# Reading an antibody interface on a bleomycin resistance protein

The surface covered by this antibody Fv was a stretch of beta strand and the loop that follows it, with neighbouring strands and part of a helix alongside. This patch, a mix of aromatic, aliphatic and charged side chains, belongs to a bleomycin resistance protein from Bacteroidota.

Target sequence: MKCNKTIPILRIFDYDKAIEFYVNWLGFKIDWEYPLEKNSPVYIQVSLNGLELHLSEHHGDSAPGAHVYVDCVGLKEFHKEITAKNYKYNSPGLEETFHGTWAVTINDPFFNRITFNEERN

Starting design: VH: QVQLQESGPGLVKPSQTLSLTCSFSGFSIDTFNVGFGWIRQPSGKGLEWLAYIFMDDDKYYNPSLKSRLTISKDTSKNQVSLKITSVTAADTAVYFCAREEYGGIRYWGQGTLVTVSS VL: DIQMTQSTSSLSASVGDRVTITCRASQRIRKNVAWYQQKPGKAVKLLIYYAENLQSGVPSRFSGSGSGTDYTLTISSLQQEDFATYFCQQTYEIHGTFGQGTKLEIK

All structures and binding effects here are model predictions, and experiments might show otherwise. Residues are numbered sequentially along each chain, without an antibody numbering scheme.

At the start, light Arg30, Asn32 and Tyr50 gathered around target Glu33, while light Tyr92 and Ile94 lay along the target's loop. The heavy chain met target Trp32, Tyr34, Pro35 and Lys38. Each variant was built on the best design so far, the incumbent, and compared with it.

## 1. Heavy Tyr60 and light Tyr50

With histidine in place of heavy Tyr60 and phenylalanine in place of light Tyr50, predicted binding was weaker. Heavy Tyr60 had rested against target Lys38, while light Tyr50 had touched target Ile30 and hydrogen-bonded to target Glu33. Phenylalanine lacks the hydroxyl for that bond, but the variant could not be placed reliably, and either substitution could have been responsible.

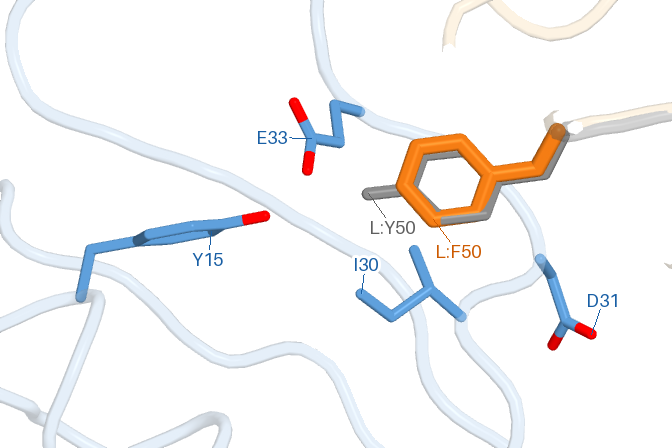
Phenylalanine (orange) in place of light Tyr50 (gray), with target Tyr15, Ile30, Asp31 and Glu33 in blue. Here and below, any dashes link polar atoms that lie close in one sampled model; only those that persist from model to model count as bonds in the text.

## 2. Heavy Tyr102 and light Arg30

Glutamate in place of heavy Tyr102, together with lysine in place of light Arg30, came out behind in the prediction. The tyrosine had lain against target Trp32, Tyr34, Pro35 and Lys38. The arginine had leaned on target Tyr15 and formed a salt bridge with target Glu33. No dependable arrangement emerged to show what became of those contacts.

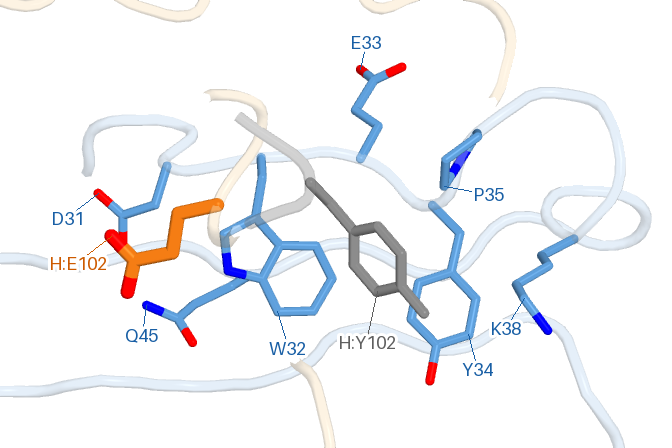
Glutamate in place of heavy Tyr102, near target Trp32, Tyr34, Pro35 and Lys38.

## 3. Light Arg30

Lysine in place of light Arg30, on its own, was predicted to bind worse. The binder's position became uncertain even though the positive charge remained. Arginine's flat guanidinium group can lie against a ring while donating hydrogen bonds to a carboxylate, so it probably suited target Tyr15 and Glu33 better than lysine's compact amine did. The starting design stayed the incumbent.

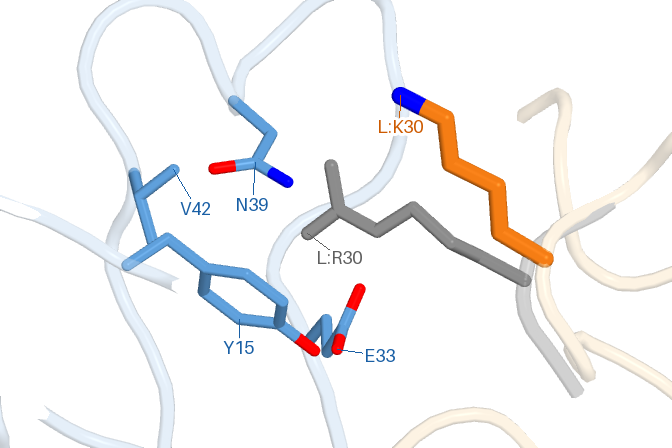
Lysine in place of light Arg30, near target Tyr15 and Glu33.

## 4. Heavy Asn33

The variant with leucine in place of heavy Asn33 was predicted to bind more tightly, and became the incumbent. In CDR-H1, asparagine had touched target Trp32 and Tyr34, hydrogen-bonding to the latter. Leucine gave up that bond and settled against target Tyr34 and Tyr43, suggesting that a well-fitted hydrophobic side chain was worth more among these rings.

The binder also shifted. Heavy Phe54 reached target Tyr34, light Tyr50 reached target Trp32, and light Asn53 moved its hydrogen bond from the backbone of target Ile30 to that of Asp31. Heavy Tyr102 left target Pro35, and light Tyr49 left target Asp31. Some of the gain may have come from this rearrangement.

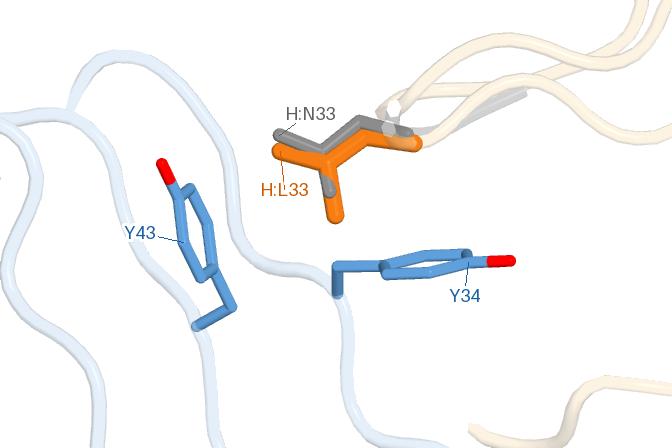
Leucine in place of heavy Asn33, near target Tyr34 and Tyr43.

## 5. Light Arg30

With isoleucine in place of light Arg30, predicted binding was far weaker. The model found no trustworthy fit for this variant. Short, branched and uncharged, isoleucine could not reproduce the salt bridge from CDR-L1 to target Glu33, and may also have fallen short of target Tyr15.

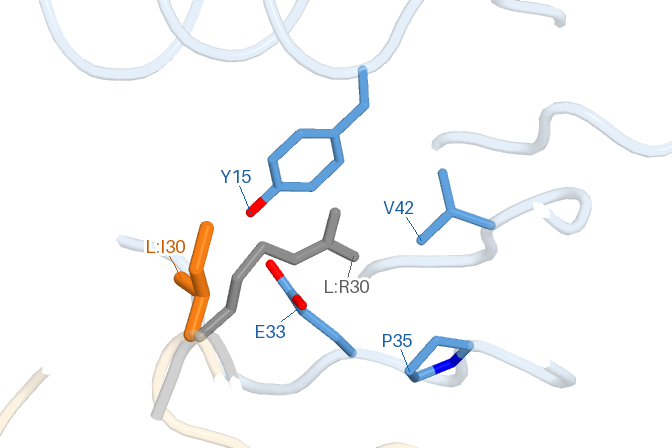
Isoleucine in place of light Arg30, near target Tyr15, Glu33, Pro35 and Val42.

## 6. Light Asn32

Aspartate in place of light Asn32 came out far behind in the prediction. This CDR-L1 asparagine had sat against target Glu33 and hydrogen-bonded to it. Aspartate has nearly the same shape, but trades the donating amide for a negative charge. Repulsion from the glutamate was a likely cause, though the new geometry was too uncertain to confirm it.

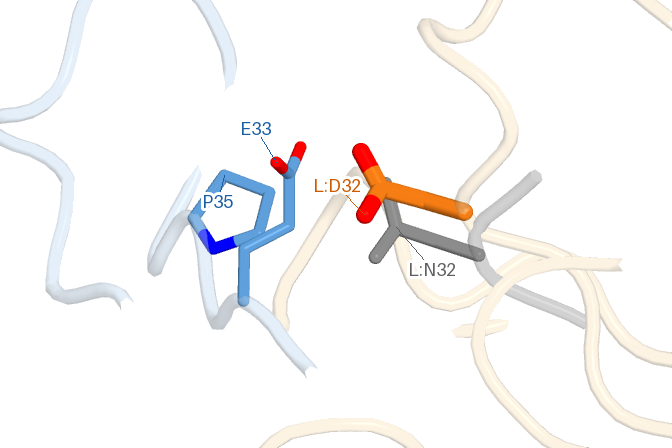
Aspartate in place of light Asn32, near target Glu33 and Pro35.

## 7. Heavy Met55 and Tyr102

With tryptophan in place of heavy Met55 and lysine in place of heavy Tyr102, the variant was expected to be a stronger binder, and both substitutions were carried forward. The methionine in CDR-H2 had made no lasting contact, whereas tryptophan grazed target Tyr34. In CDR-H3, lysine lay against target Trp32, as the incumbent's tyrosine had. A lysine can pair favorably with an aromatic face, and the new tryptophan may have covered a little more surface, but neither could be credited separately.

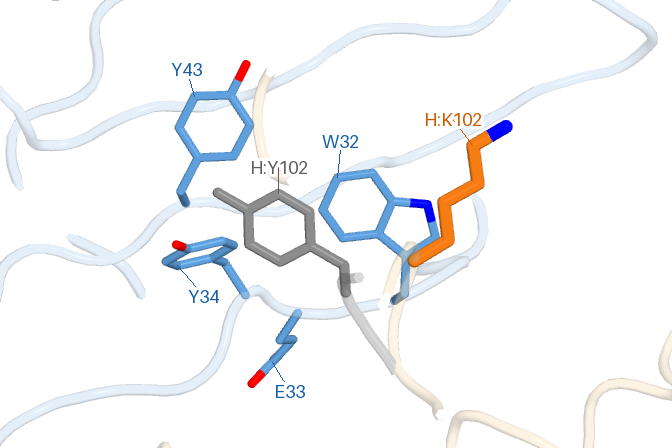
Lysine in place of heavy Tyr102, near target Trp32, Glu33, Tyr34 and Tyr43.

## 8. Heavy Leu33 and light Tyr92

The variant with aspartate in place of heavy Leu33 and tryptophan in place of light Tyr92 was predicted to bind far more weakly. Leucine had covered target Tyr34 and Tyr43, and the CDR-L3 tyrosine had held target Leu36 through packing and a hydrogen bond between backbones. Burying a charge among rings could have been costly, as could extra bulk at the loop. No reliable structure was available to distinguish these explanations.

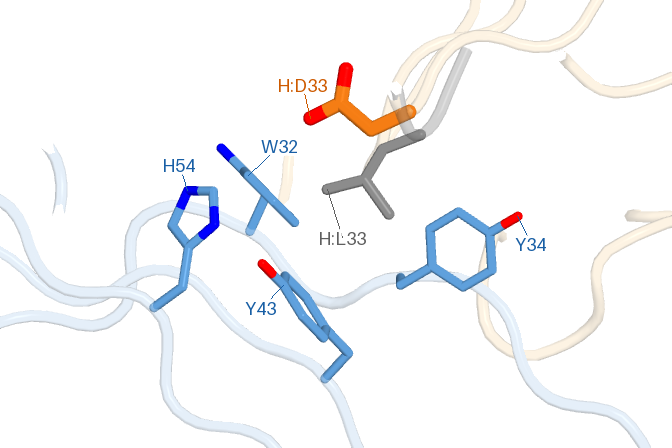
Aspartate in place of heavy Leu33, near target Trp32, Tyr34, Tyr43 and His54.

## 9. Light Tyr50

Methionine in place of light Tyr50 made predicted binding much weaker. From CDR-L2, the tyrosine had spread across target Ile30, Asp31, Trp32 and Glu33. With methionine, the binder had no well-defined position. A slim, flexible side chain was presumably a poor substitute for a broad, rigid ring along this strand.

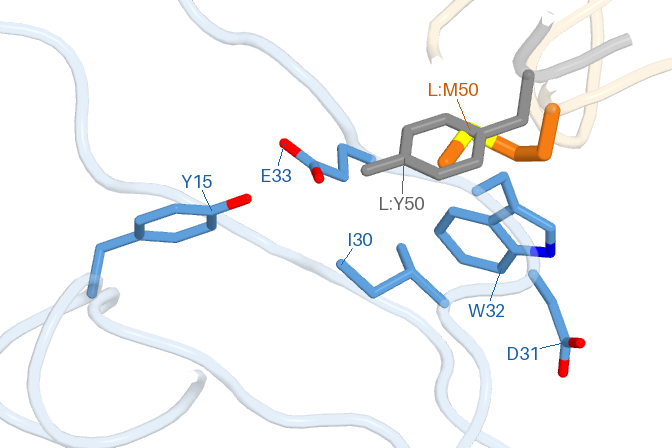
Methionine in place of light Tyr50, near target Ile30, Asp31, Trp32 and Glu33.

## 10. Heavy Leu33 and light Arg30

Isoleucine in place of heavy Leu33, paired with threonine in place of light Arg30, came out far behind in the prediction. The complex was too uncertain to show whether isoleucine kept leucine's contacts with target Tyr34 and Tyr43. Threonine could not form the salt bridge to target Glu33. Given variants 3 and 5, removing the arginine may have been enough to explain the result.

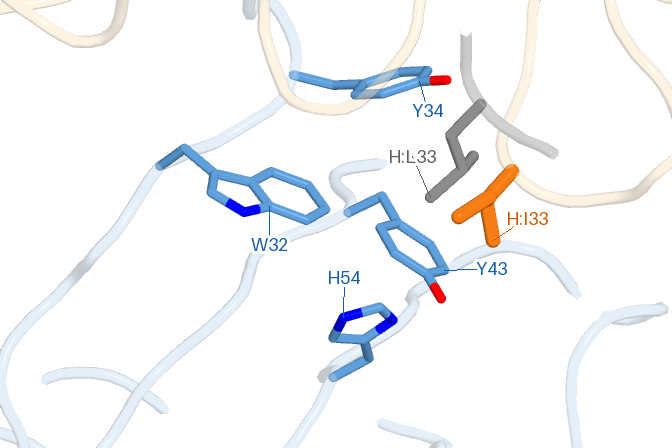
Isoleucine in place of heavy Leu33, near target Trp32, Tyr34, Tyr43 and His54.

## 11. Heavy Leu33 and Lys102

With proline in place of heavy Leu33 and tyrosine in place of heavy Lys102, the variant was predicted to bind far worse. Proline only brushed target Trp32, giving up leucine's hold on target Tyr34 and Tyr43.

The binder shifted and recovered several starting contacts. Heavy Tyr102 met target Trp32, Tyr34, Pro35 and Lys38, heavy Asp56 and Asp58 formed salt bridges with that lysine, and light Tyr49 returned to target Asp31. Meanwhile, heavy Phe54, light Asn32 and light Tyr50 lost their packing against target Tyr34, Glu33 and Asp31, respectively. The recovered contacts apparently did not make up for the losses.

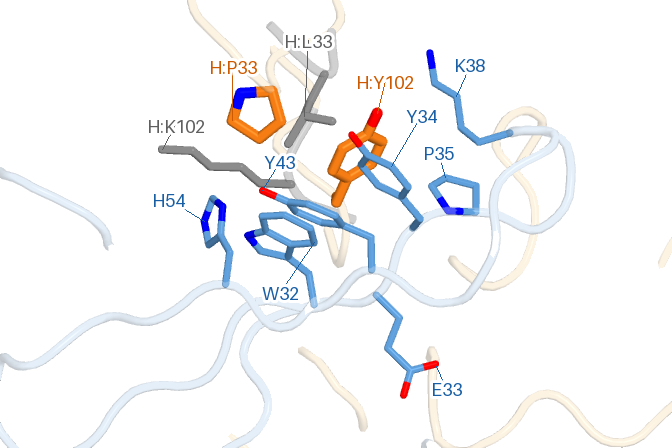
Proline in place of heavy Leu33 and tyrosine in place of heavy Lys102, near target Trp32, Tyr34, Lys38 and Tyr43.

## 12. Heavy Lys102 and light Ile94

Predicted binding was weaker with tyrosine in place of heavy Lys102 and leucine in place of light Ile94. Tyrosine kept the contact with target Trp32. Leucine kept those with target Pro35, Leu36 and Glu37, adding a backbone hydrogen bond to target Leu36, and heavy Phe32 reached target Ile9. These contacts did not explain the decline.

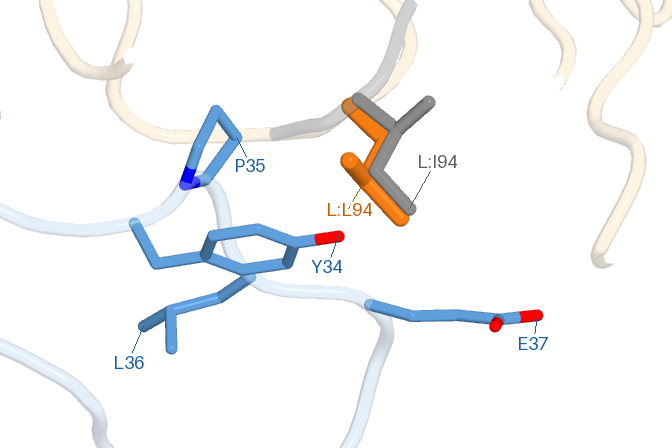
Leucine in place of light Ile94, near target Pro35, Leu36 and Glu37.

## 13. Heavy Phe36 and Phe54

Asparagine in place of heavy Phe36 and aspartate in place of heavy Phe54 together came out ahead in the prediction, giving a new incumbent. Heavy position 36 had no persistent contact with the target before or after. At heavy position 54, in CDR-H2, phenylalanine had pressed against target Tyr34, which aspartate scarcely reached. The contacts offered no clear reason for the gain, and neither substitution was tested alone.

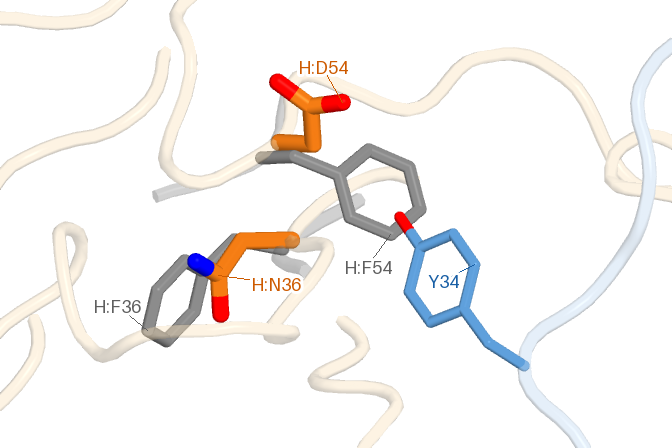
Asparagine in place of heavy Phe36 and aspartate in place of heavy Phe54, shown with target Tyr34.

## 14. Heavy Leu33 and light Ile94

The variant with proline in place of heavy Leu33 and alanine in place of light Ile94 was expected to be a much weaker binder. Proline kept target Tyr43 but exchanged target Tyr34 for Trp32. Alanine touched only target Glu37, losing target Pro35 and Leu36 along with the backbone hydrogen bond that the incumbent made to the latter.

Elsewhere, heavy Phe32 met target Ile9, and heavy Trp55 and Asp56 engaged target His58. However, light Asn32 and Tyr92 lost their packing against target Glu33 and Leu36, respectively. Thinner coverage of the central strand and loop probably outweighed the additions.

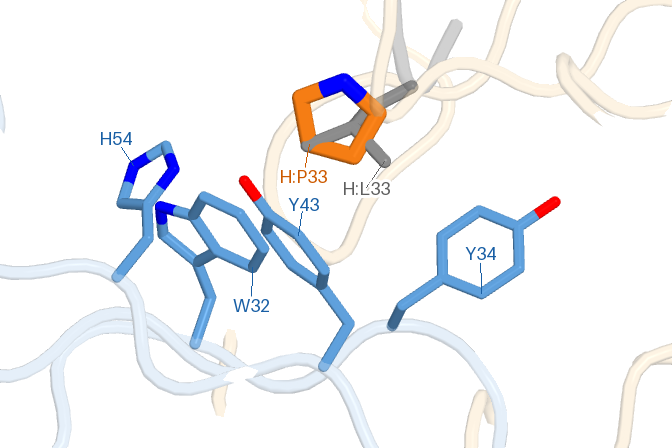
Proline in place of heavy Leu33, near target Trp32, Tyr34, Tyr43 and His54.

## 15. Heavy Lys102 and light Arg30

With tryptophan in place of both heavy Lys102 and light Arg30, predicted binding was far weaker. Lysine had rested on target Trp32, and arginine had linked target Tyr15 and Glu33. The variant yielded no credible placement. Loss of the arginine was again a plausible cause, although crowding by either large ring could have contributed.

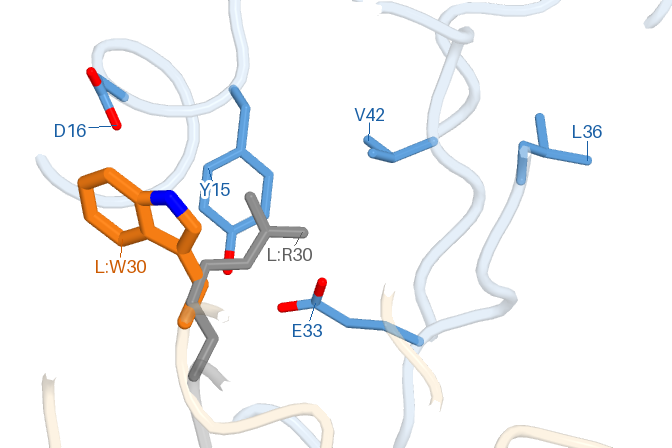
Tryptophan in place of light Arg30, near target Tyr15, Glu33 and Leu36.

## The best design

Variant 13 finished as the incumbent and was predicted to bind far better than the start. It carried heavy Leu33, Asn36, Asp54, Trp55 and Lys102, with the light chain unchanged.

Final design: VH: QVQLQESGPGLVKPSQTLSLTCSFSGFSIDTFLVGNGWIRQPSGKGLEWLAYIDWDDDKYYNPSLKSRLTISKDTSKNQVSLKITSVTAADTAVYFCAREEKGGIRYWGQGTLVTVSS VL: DIQMTQSTSSLSASVGDRVTITCRASQRIRKNVAWYQQKPGKAVKLLIYYAENLQSGVPSRFSGSGSGTDYTLTISSLQQEDFATYFCQQTYEIHGTFGQGTKLEIK

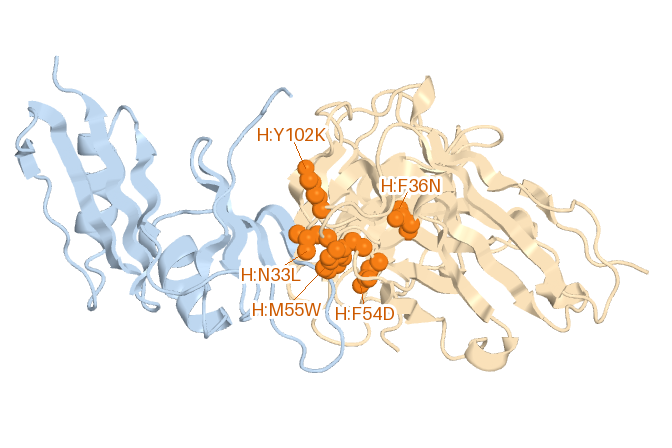
The whole final complex, with the target pale blue, the binder pale orange and the side chains that differ from the start as orange spheres.

## What this target wants from a binder

The predictions favored a light chain closely fitted around target Glu33: arginine at light 30 for the salt bridge and the contact with target Tyr15, a neutral hydrogen-bond donor at light 32, and tyrosine at light 50 lying along the strand. Single substitutions at each position weakened predicted binding. Light Tyr92 and Ile94 held the target's loop through packing and backbone hydrogen bonds to target Leu36, though both were changed only alongside other positions.

On the heavy chain, the clearest preference was for leucine at position 33, against target Tyr34 and Tyr43. Heavy Trp55 and Lys102, which ended up against target Tyr34 and Trp32 respectively, were favored as a pair, as were heavy Asn36 and Asp54. Salt bridges to target Lys38 appeared dispensable, since the best design lacked them.

The predictions argued against replacing light Arg30, even with lysine, against an acid beside target Glu33, and against exchanging the ring at light 50 for a flexible chain. Proline or aspartate at heavy 33 and alanine at light 94 also looked unfavorable, on the less direct evidence of paired substitutions.